Side-chain replacements in an antibody Fv modelled against YmgB/AriR

A histidine lies amid the charged and hydrophobic side chains of a helical surface on the biofilm development protein YmgB/AriR from Morganellaceae, within reach of both chains of an antibody Fv. All structures and binding effects described here are computed, and none has been measured.

The target sequence is: MIQDSGQEKMLKQIEIETAAFNRIIHSILKVLTEEQRERIYHNLETISLTLVRDMKDDSDNKLYNREQTIREHALRLLSHESNE

The starting Fv is: VH: EVKLHQSGAELVNPGASVKISCKAPGYNFSAEIIEWVKQRPGHGLEWIGEIKTWIGKTNYNEKFKDKATFTADTSSNTAYMQLSSLTSDDSAVYYCAKLLLVYWGQGTTVTVSS VL: DIELTQSPSSMYASLGERVTITCKASQDIDIYLNWFQQKPGKSPKTLIYHTKNLFDGVPSRFSGSGSGQDYSLIISSLEFEDMGIYYCLQTYTFPYTFGGGTKLELK

Predicted starting complex, target first:
Amino acid sequence: MIQDSGQEKMLKQIEIETAAFNRIIHSILKVLTEEQRERIYHNLETISLTLVRDMKDDSDNKLYNREQTIREHALRLLSHESNE
Amino acid sequence: EVKLHQSGAELVNPGASVKISCKAPGYNFSAEIIEWVKQRPGHGLEWIGEIKTWIGKTNYNEKFKDKATFTADTSSNTAYMQLSSLTSDDSAVYYCAKLLLVYWGQGTTVTVSS
Amino acid sequence: DIELTQSPSSMYASLGERVTITCKASQDIDIYLNWFQQKPGKSPKTLIYHTKNLFDGVPSRFSGSGSGQDYSLIISSLEFEDMGIYYCLQTYTFPYTFGGGTKLELK
């Protein structure tokens, strides 16, 4: 059906953009010192703290849970070995 | 409020070992950076080190490198600290914490008997 | 290791008084200085992270300032519930280190 081709194009574009970002990130990680990598871990934790503080009394825990999910993915990405 | 829950108080003999647990209840946290802190009465607070729970990578304060060993079980979201070769100087309250020491556990009192 | 020197080590103050506690680092720690309060028998409670950022649920009478090596915690108008021991903490570099604490008591 014709309407599904628009969704397929969008998903493919997201996949391409995500792969490009991952390649850039892994290339950057390969040139970091251990101290710089630890600084980025610290920055990721700081971002989480700032977002939690700036959330209005979050009655719909959705924003908090989404932030924690993003944080966990970022931590895992940062800890990936340099040959990825 | 997310709280870290630690194992209960320990009374142990000199020369023995003790293992303290730290768990984040109620949520599936797949990755945490867990900090460990020692507090003796009248001696303030000392950072022992940290563990990245999902990869097991540790950073120890050099002062505690031969005293403390961190491990983690990601399937249960539990971090552990083992203290070895206990002496009276190891009698203290031990805390776990996360998010740059912003969220703290309730503490675990370790008492080394003479 | 980075040494944090808190001043004063203890003090008495009256309700409504402006209280200032200082923390001096042995080297530049950028902005990576946290403040927390501890009451007897309780876990530490974070007040301020990274110099001036008030943590969720902390009263607005608390504020922080500083940069480089010199940092301050300010309580604009002391309340009865503010009694306890106040600690600074640097998270700039390993090992993370704490100040010696400031015991705050009511007159």

Numbering runs sequentially along each chain. Binder residues are marked VH or VL, and all others belong to the target. The histidine is His42, flanked by Glu38, Arg39, Tyr41 and Glu45. Each candidate is built on, and compared with, the current lead.

The first candidate, VH Y103W in CDR-H3, is predicted to be tolerated. The tyrosine only grazes Val52, whereas the larger indole packs against Val52 and Tyr64. VH Leu99 loses contact with Glu45, possibly offsetting the gain, and the starting design remains the lead.

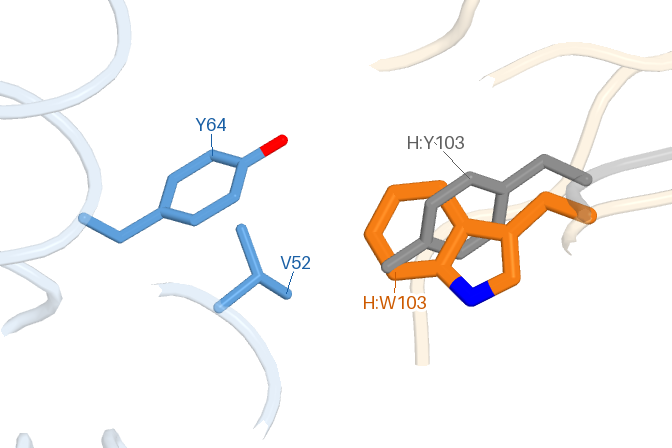
VH Y103W beside Val52 and Tyr64, with the old side chain gray, the new one orange and target residues blue. The close-ups each come from a single predicted structure, whose polar contacts are dashed; the description keeps to bonds found in a majority of the models.

With VL Y32S in CDR-L1, predicted affinity increases. The tyrosine rests against His42, while the serine hydrogen-bonds to Arg39. That arginine also gains a salt bridge with VL Asp30 and a hydrogen bond to the VL Thr91 backbone, suggesting that removing the ring lets polar groups gather around it. This candidate becomes the current lead.

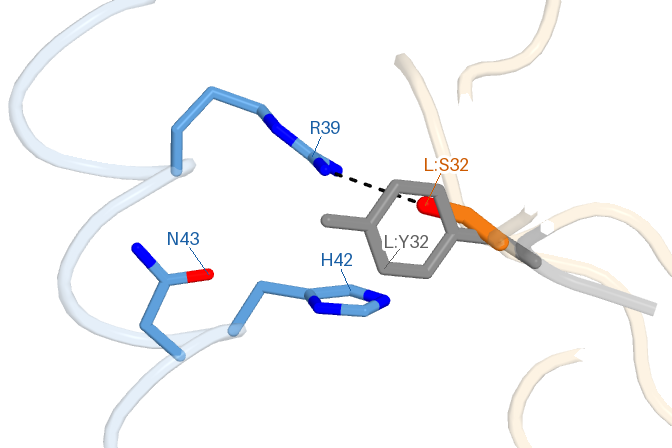
VL Y32S with Arg39, His42 and Asn43.

VH L100Y in CDR-H3 leaves predicted binding about level. Tyrosine keeps the leucine's packing on His42 and Glu45, reaches Tyr41 and hydrogen-bonds to the His42 backbone. However, neighbouring packing and the VL Asp30 salt bridge are lost, and VH Glu32 approaches the like-charged Glu45. The leucine is kept.

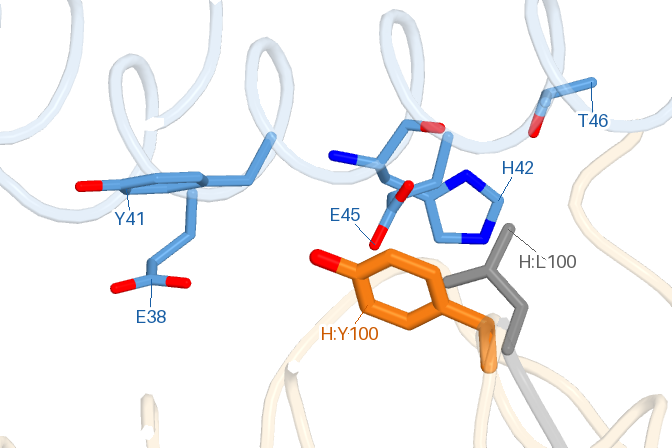
VH L100Y with Glu38, Tyr41, His42, Glu45 and Thr46.

VH I33N in CDR-H1 is predicted to be severely damaging and is discarded. Isoleucine packs against Tyr41 and Glu45, whereas asparagine merely brushes Arg71. A polar amide is probably a poor substitute for hydrocarbon against the tyrosine ring and the glutamate's aliphatic stem.

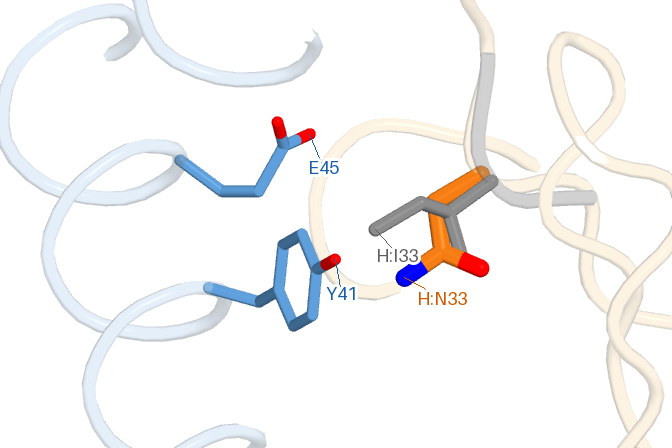
VH I33N with Tyr41 and Glu45.

VL L54D in CDR-L2 scores alongside the current lead and is not retained. A glancing contact with Arg53 becomes a salt bridge, but ion pairs must compete with water, which may explain the lack of benefit.

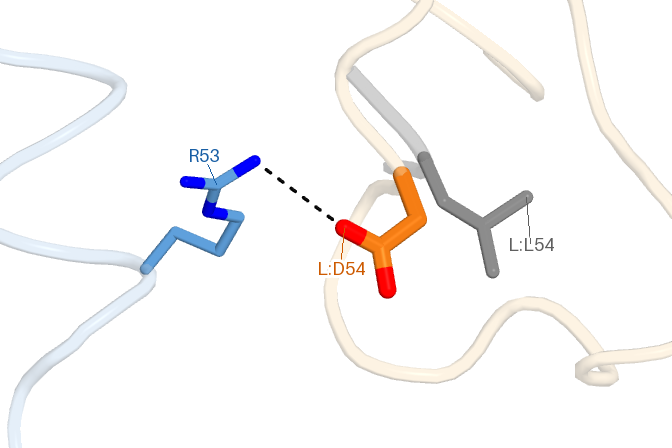
VL L54D with Arg53.

Combining VH A31R, VH L99V and VL T91N makes predicted binding much weaker. In the current lead, VH Ala31 (CDR-H1) contacts Glu72 and bonds through its backbone to Arg71, VH Leu99 (CDR-H3) packs on Glu45 and Leu49, and VL Thr91 (CDR-L3) hydrogen-bonds to Arg39 and His42. The candidate has no reliable pose, so the loss cannot be traced to particular contacts, and it is set aside.

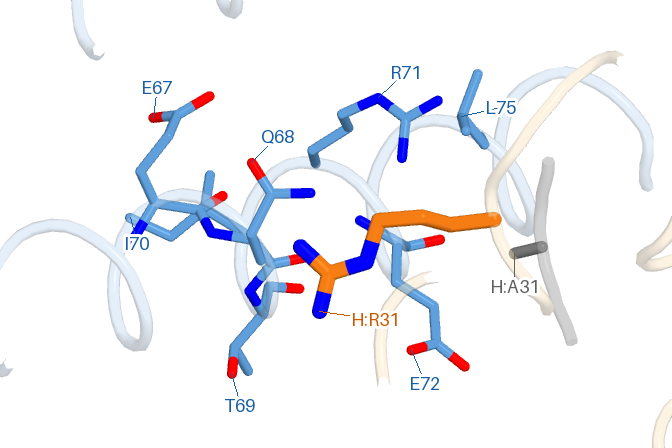
VH A31R laid onto the earlier design's pose, near target residues including Gln68, Arg71, Glu72 and Leu75.

Predicted affinity decreases with VL Y92E in CDR-L3, which is dropped. The tyrosine packs along Arg39 and bonds to it through the backbone. Glutamate forms a salt bridge instead, but VL Asp30 and VL Ser32 lose their bonds to the same arginine. The new charge seems to displace existing partners while giving up the ring's packing.

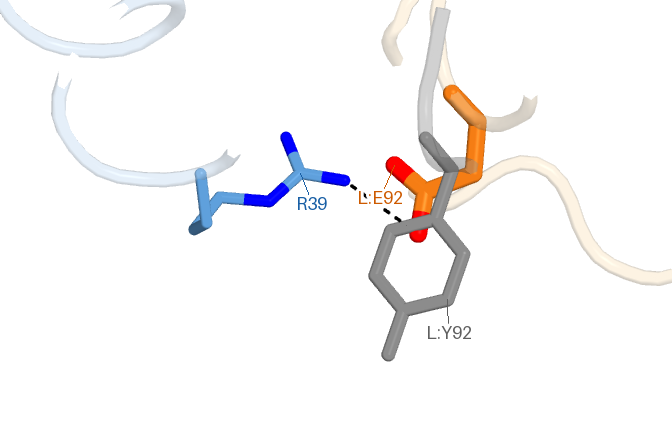
VL Y92E with Arg39.

The candidate carrying VH S30Q, VH Y103R and VL Y49L scores far below the current lead. Glutamine loses the CDR-H1 serine's hydrogen bond to Glu72, and arginine loses the CDR-H3 tyrosine's faint contact with Leu49. At VL framework position 49, leucine still packs on the target's Leu49 but lacks the hydroxyl to bond with Thr50. The share of each is unresolved, and none is kept.

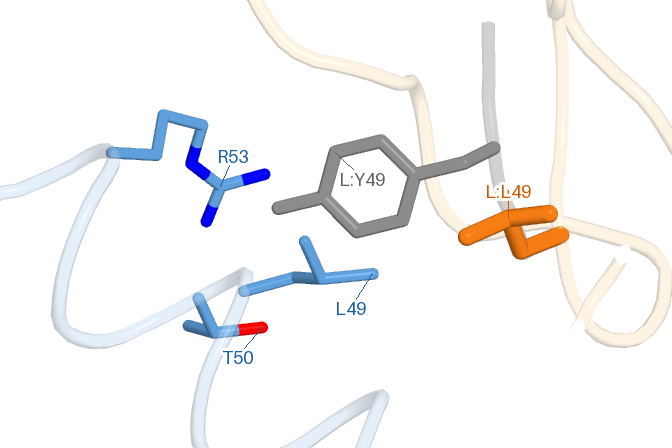
VL Y49L with the target's Leu49, Thr50 and Arg53.

VL Y96T in CDR-L3 is predicted to be neutral and is not adopted. The tyrosine scarcely reaches His42, and threonine makes no persistent contact. The bonds from VL Ser32 and VL Thr91 to Arg39 also lapse, so these do not appear individually essential.

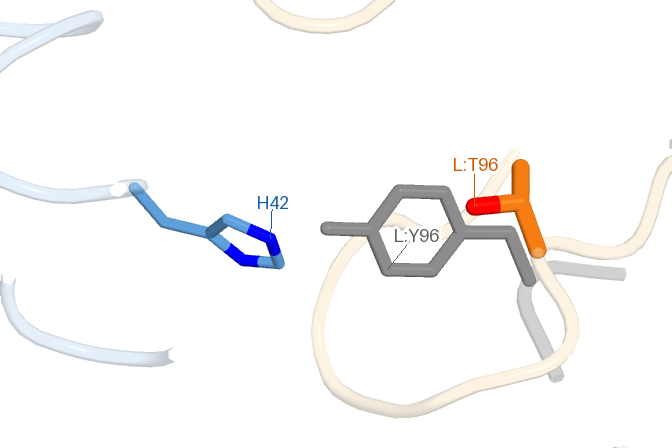
VL Y96T with His42.

Together, VH I33F, VH W54N and VL S32Q are predicted to be highly damaging, and all are discarded. They replace the isoleucine on Tyr41 and Glu45, the serine bonded to Arg39, and a CDR-H2 tryptophan that packs on Tyr41, Leu75, Arg76 and Ser79 and hydrogen-bonds to the last. Losing the broad indole is a plausible cause, but the replacements are not separated and no dependable pose emerges.

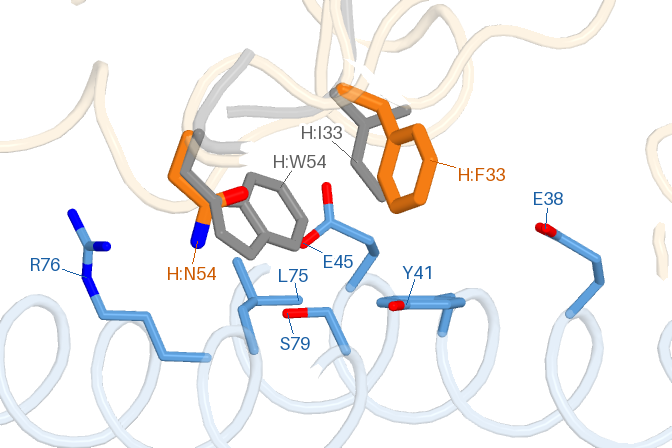
VH W54N and VH I33F laid onto the earlier design's pose, with Glu38, Tyr41, Glu45, Leu75, Arg76 and Ser79.

VH K57Q in CDR-H2 barely alters predicted affinity, and the lead stands. The lysine's salt bridges to Glu34 and Glu38 give way to a marginal contact with Glu38. They seem dispensable, perhaps because VH Lys52 also pairs with Glu38.

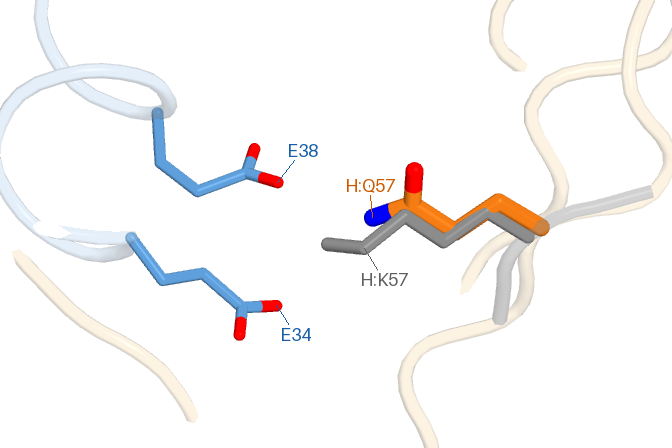
VH K57Q with Glu34 and Glu38.

Predicted binding is weaker with VH E32T in CDR-H1, so the glutamate stays. The short, neutral threonine cannot reproduce its salt bridge to Arg71, and VH Ile33 slips off Glu45. This ion pair appears to matter, possibly by also positioning the loop.

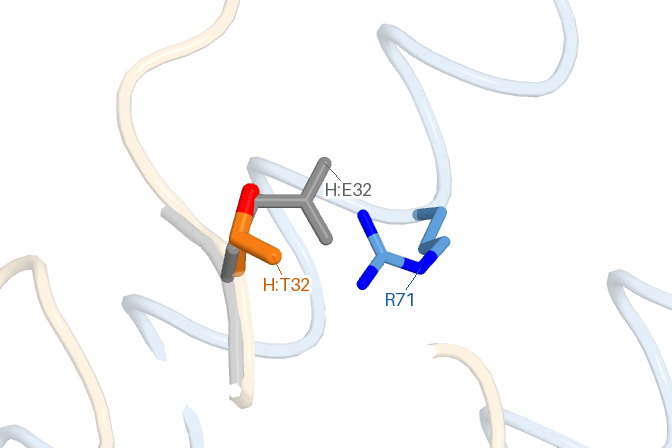
VH E32T with Arg71.

VH Y27F, VH E32V and VH L100D jointly score below the current lead and are not carried forward. In CDR-H1, phenylalanine loses the tyrosine's packing on Tyr64, and valine forfeits the Arg71 salt bridge. In CDR-H3, aspartate hydrogen-bonds to His42 and packs on it and Thr46, but leaves Glu45. Several bonds from VL to Arg39 also disappear. The result is consistent with the cost of removing VH Glu32, without isolating it.

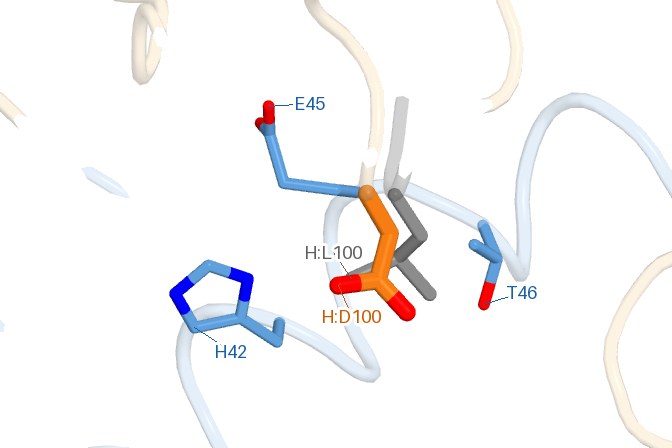
VH L100D with His42, Glu45 and Thr46.

VL L54V in CDR-L2 is predicted to be tolerated, and the lead is unchanged. The leucine's slight contact with Arg53 becomes a backbone hydrogen bond, which needs no particular side chain. As with aspartate, this position seems to have little influence.

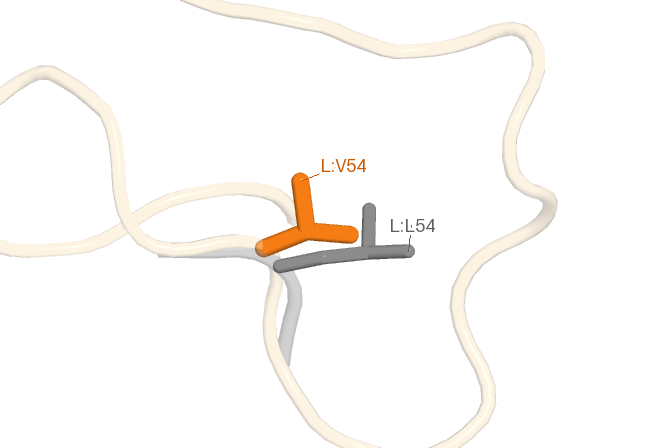
VL L54V, with no target residue close enough to be drawn.

The combination of VH N28I, VH L99Y and VL F55H is predicted to be advantageous and becomes the current lead. Isoleucine in CDR-H1 gives up the asparagine's faint contact with Glu72, and histidine in CDR-L2 just reaches Arg53, which the phenylalanine does not. The CDR-H3 tyrosine keeps the leucine's packing on Glu45 and Leu49, extends it to Ser48 and Arg71, and hydrogen-bonds to Ser48 and Gln68. A ring tipped with a hydroxyl suits this mixed surface, although no candidate isolates its contribution.

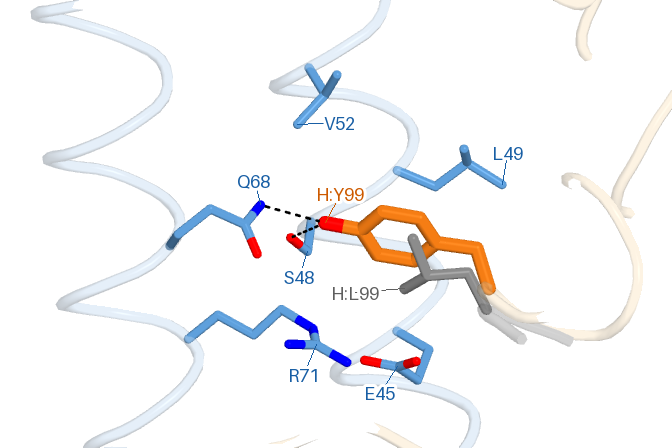
VH L99Y with Glu45, Ser48, Leu49, Val52, Gln68 and Arg71.

With VH Y99T, VH Y103W and VL Y49H, predicted affinity decreases sharply, and the lead is retained. Threonine holds only Glu45 and Leu49, losing Ser48, Gln68 and Arg71. Tryptophan and histidine both pack on Leu49 as the tyrosines do, but histidine loses the Thr50 hydrogen bond. VH Phe29 gains packing while VL Asp30 and VL Ser32 release Arg39. Since VH Y103W is tolerated alone in the starting design, the other two replacements are the likelier causes.

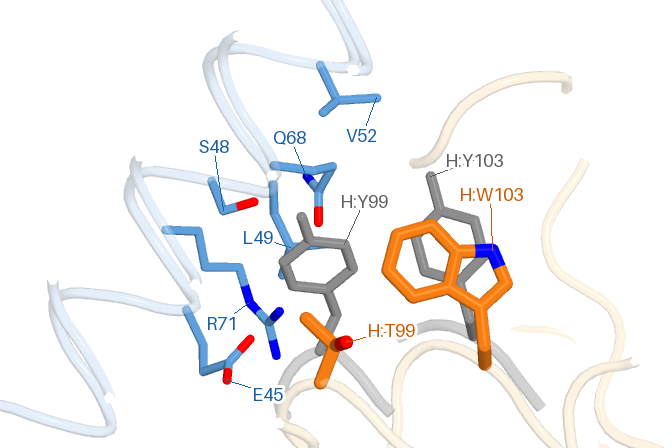
VH Y99T and VH Y103W with Glu45, Ser48, Leu49, Val52, Gln68 and Arg71.

The best design overall carries VL Y32S, VH N28I, VH L99Y and VL F55H. It scores above the starting Fv, and its interface is predicted with moderate confidence.

Its sequence is: VH: EVKLHQSGAELVNPGASVKISCKAPGYIFSAEIIEWVKQRPGHGLEWIGEIKTWIGKTNYNEKFKDKATFTADTSSNTAYMQLSSLTSDDSAVYYCAKYLLVYWGQGTTVTVSS VL: DIELTQSPSSMYASLGERVTITCKASQDIDISLNWFQQKPGKSPKTLIYHTKNLHDGVPSRFSGSGSGQDYSLIISSLEFEDMGIYYCLQTYTFPYTFGGGTKLELK

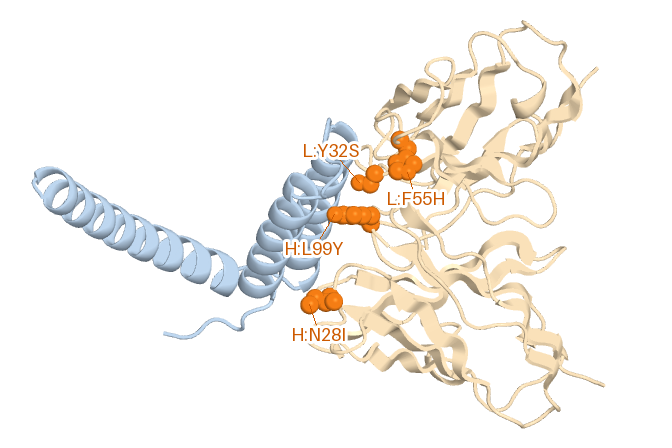
The final complex, with the target pale blue, the binder pale orange and side chains that differ from the start as orange spheres.

The predictions favor a binder that covers Tyr41 and Glu45 with a hydrophobic side chain at VH 33 and meets Arg71 with a carboxylate at VH 32. Near Arg39 they favor a small polar residue at VL 32 and an aromatic ring at VL 92. Evidence from combined replacements, which is less certain, supports tryptophan at VH 54 against Tyr41 and Leu75, and tyrosines at VH 99 and VL 49 that pack on Leu49 while bonding to nearby polar groups. VH 57, VH 100, VL 54 and VL 96 tolerate the single replacements tried. The changes to avoid are a polar amide at VH 33, loss of the charge at VH 32, and trading established packing for an extra salt bridge.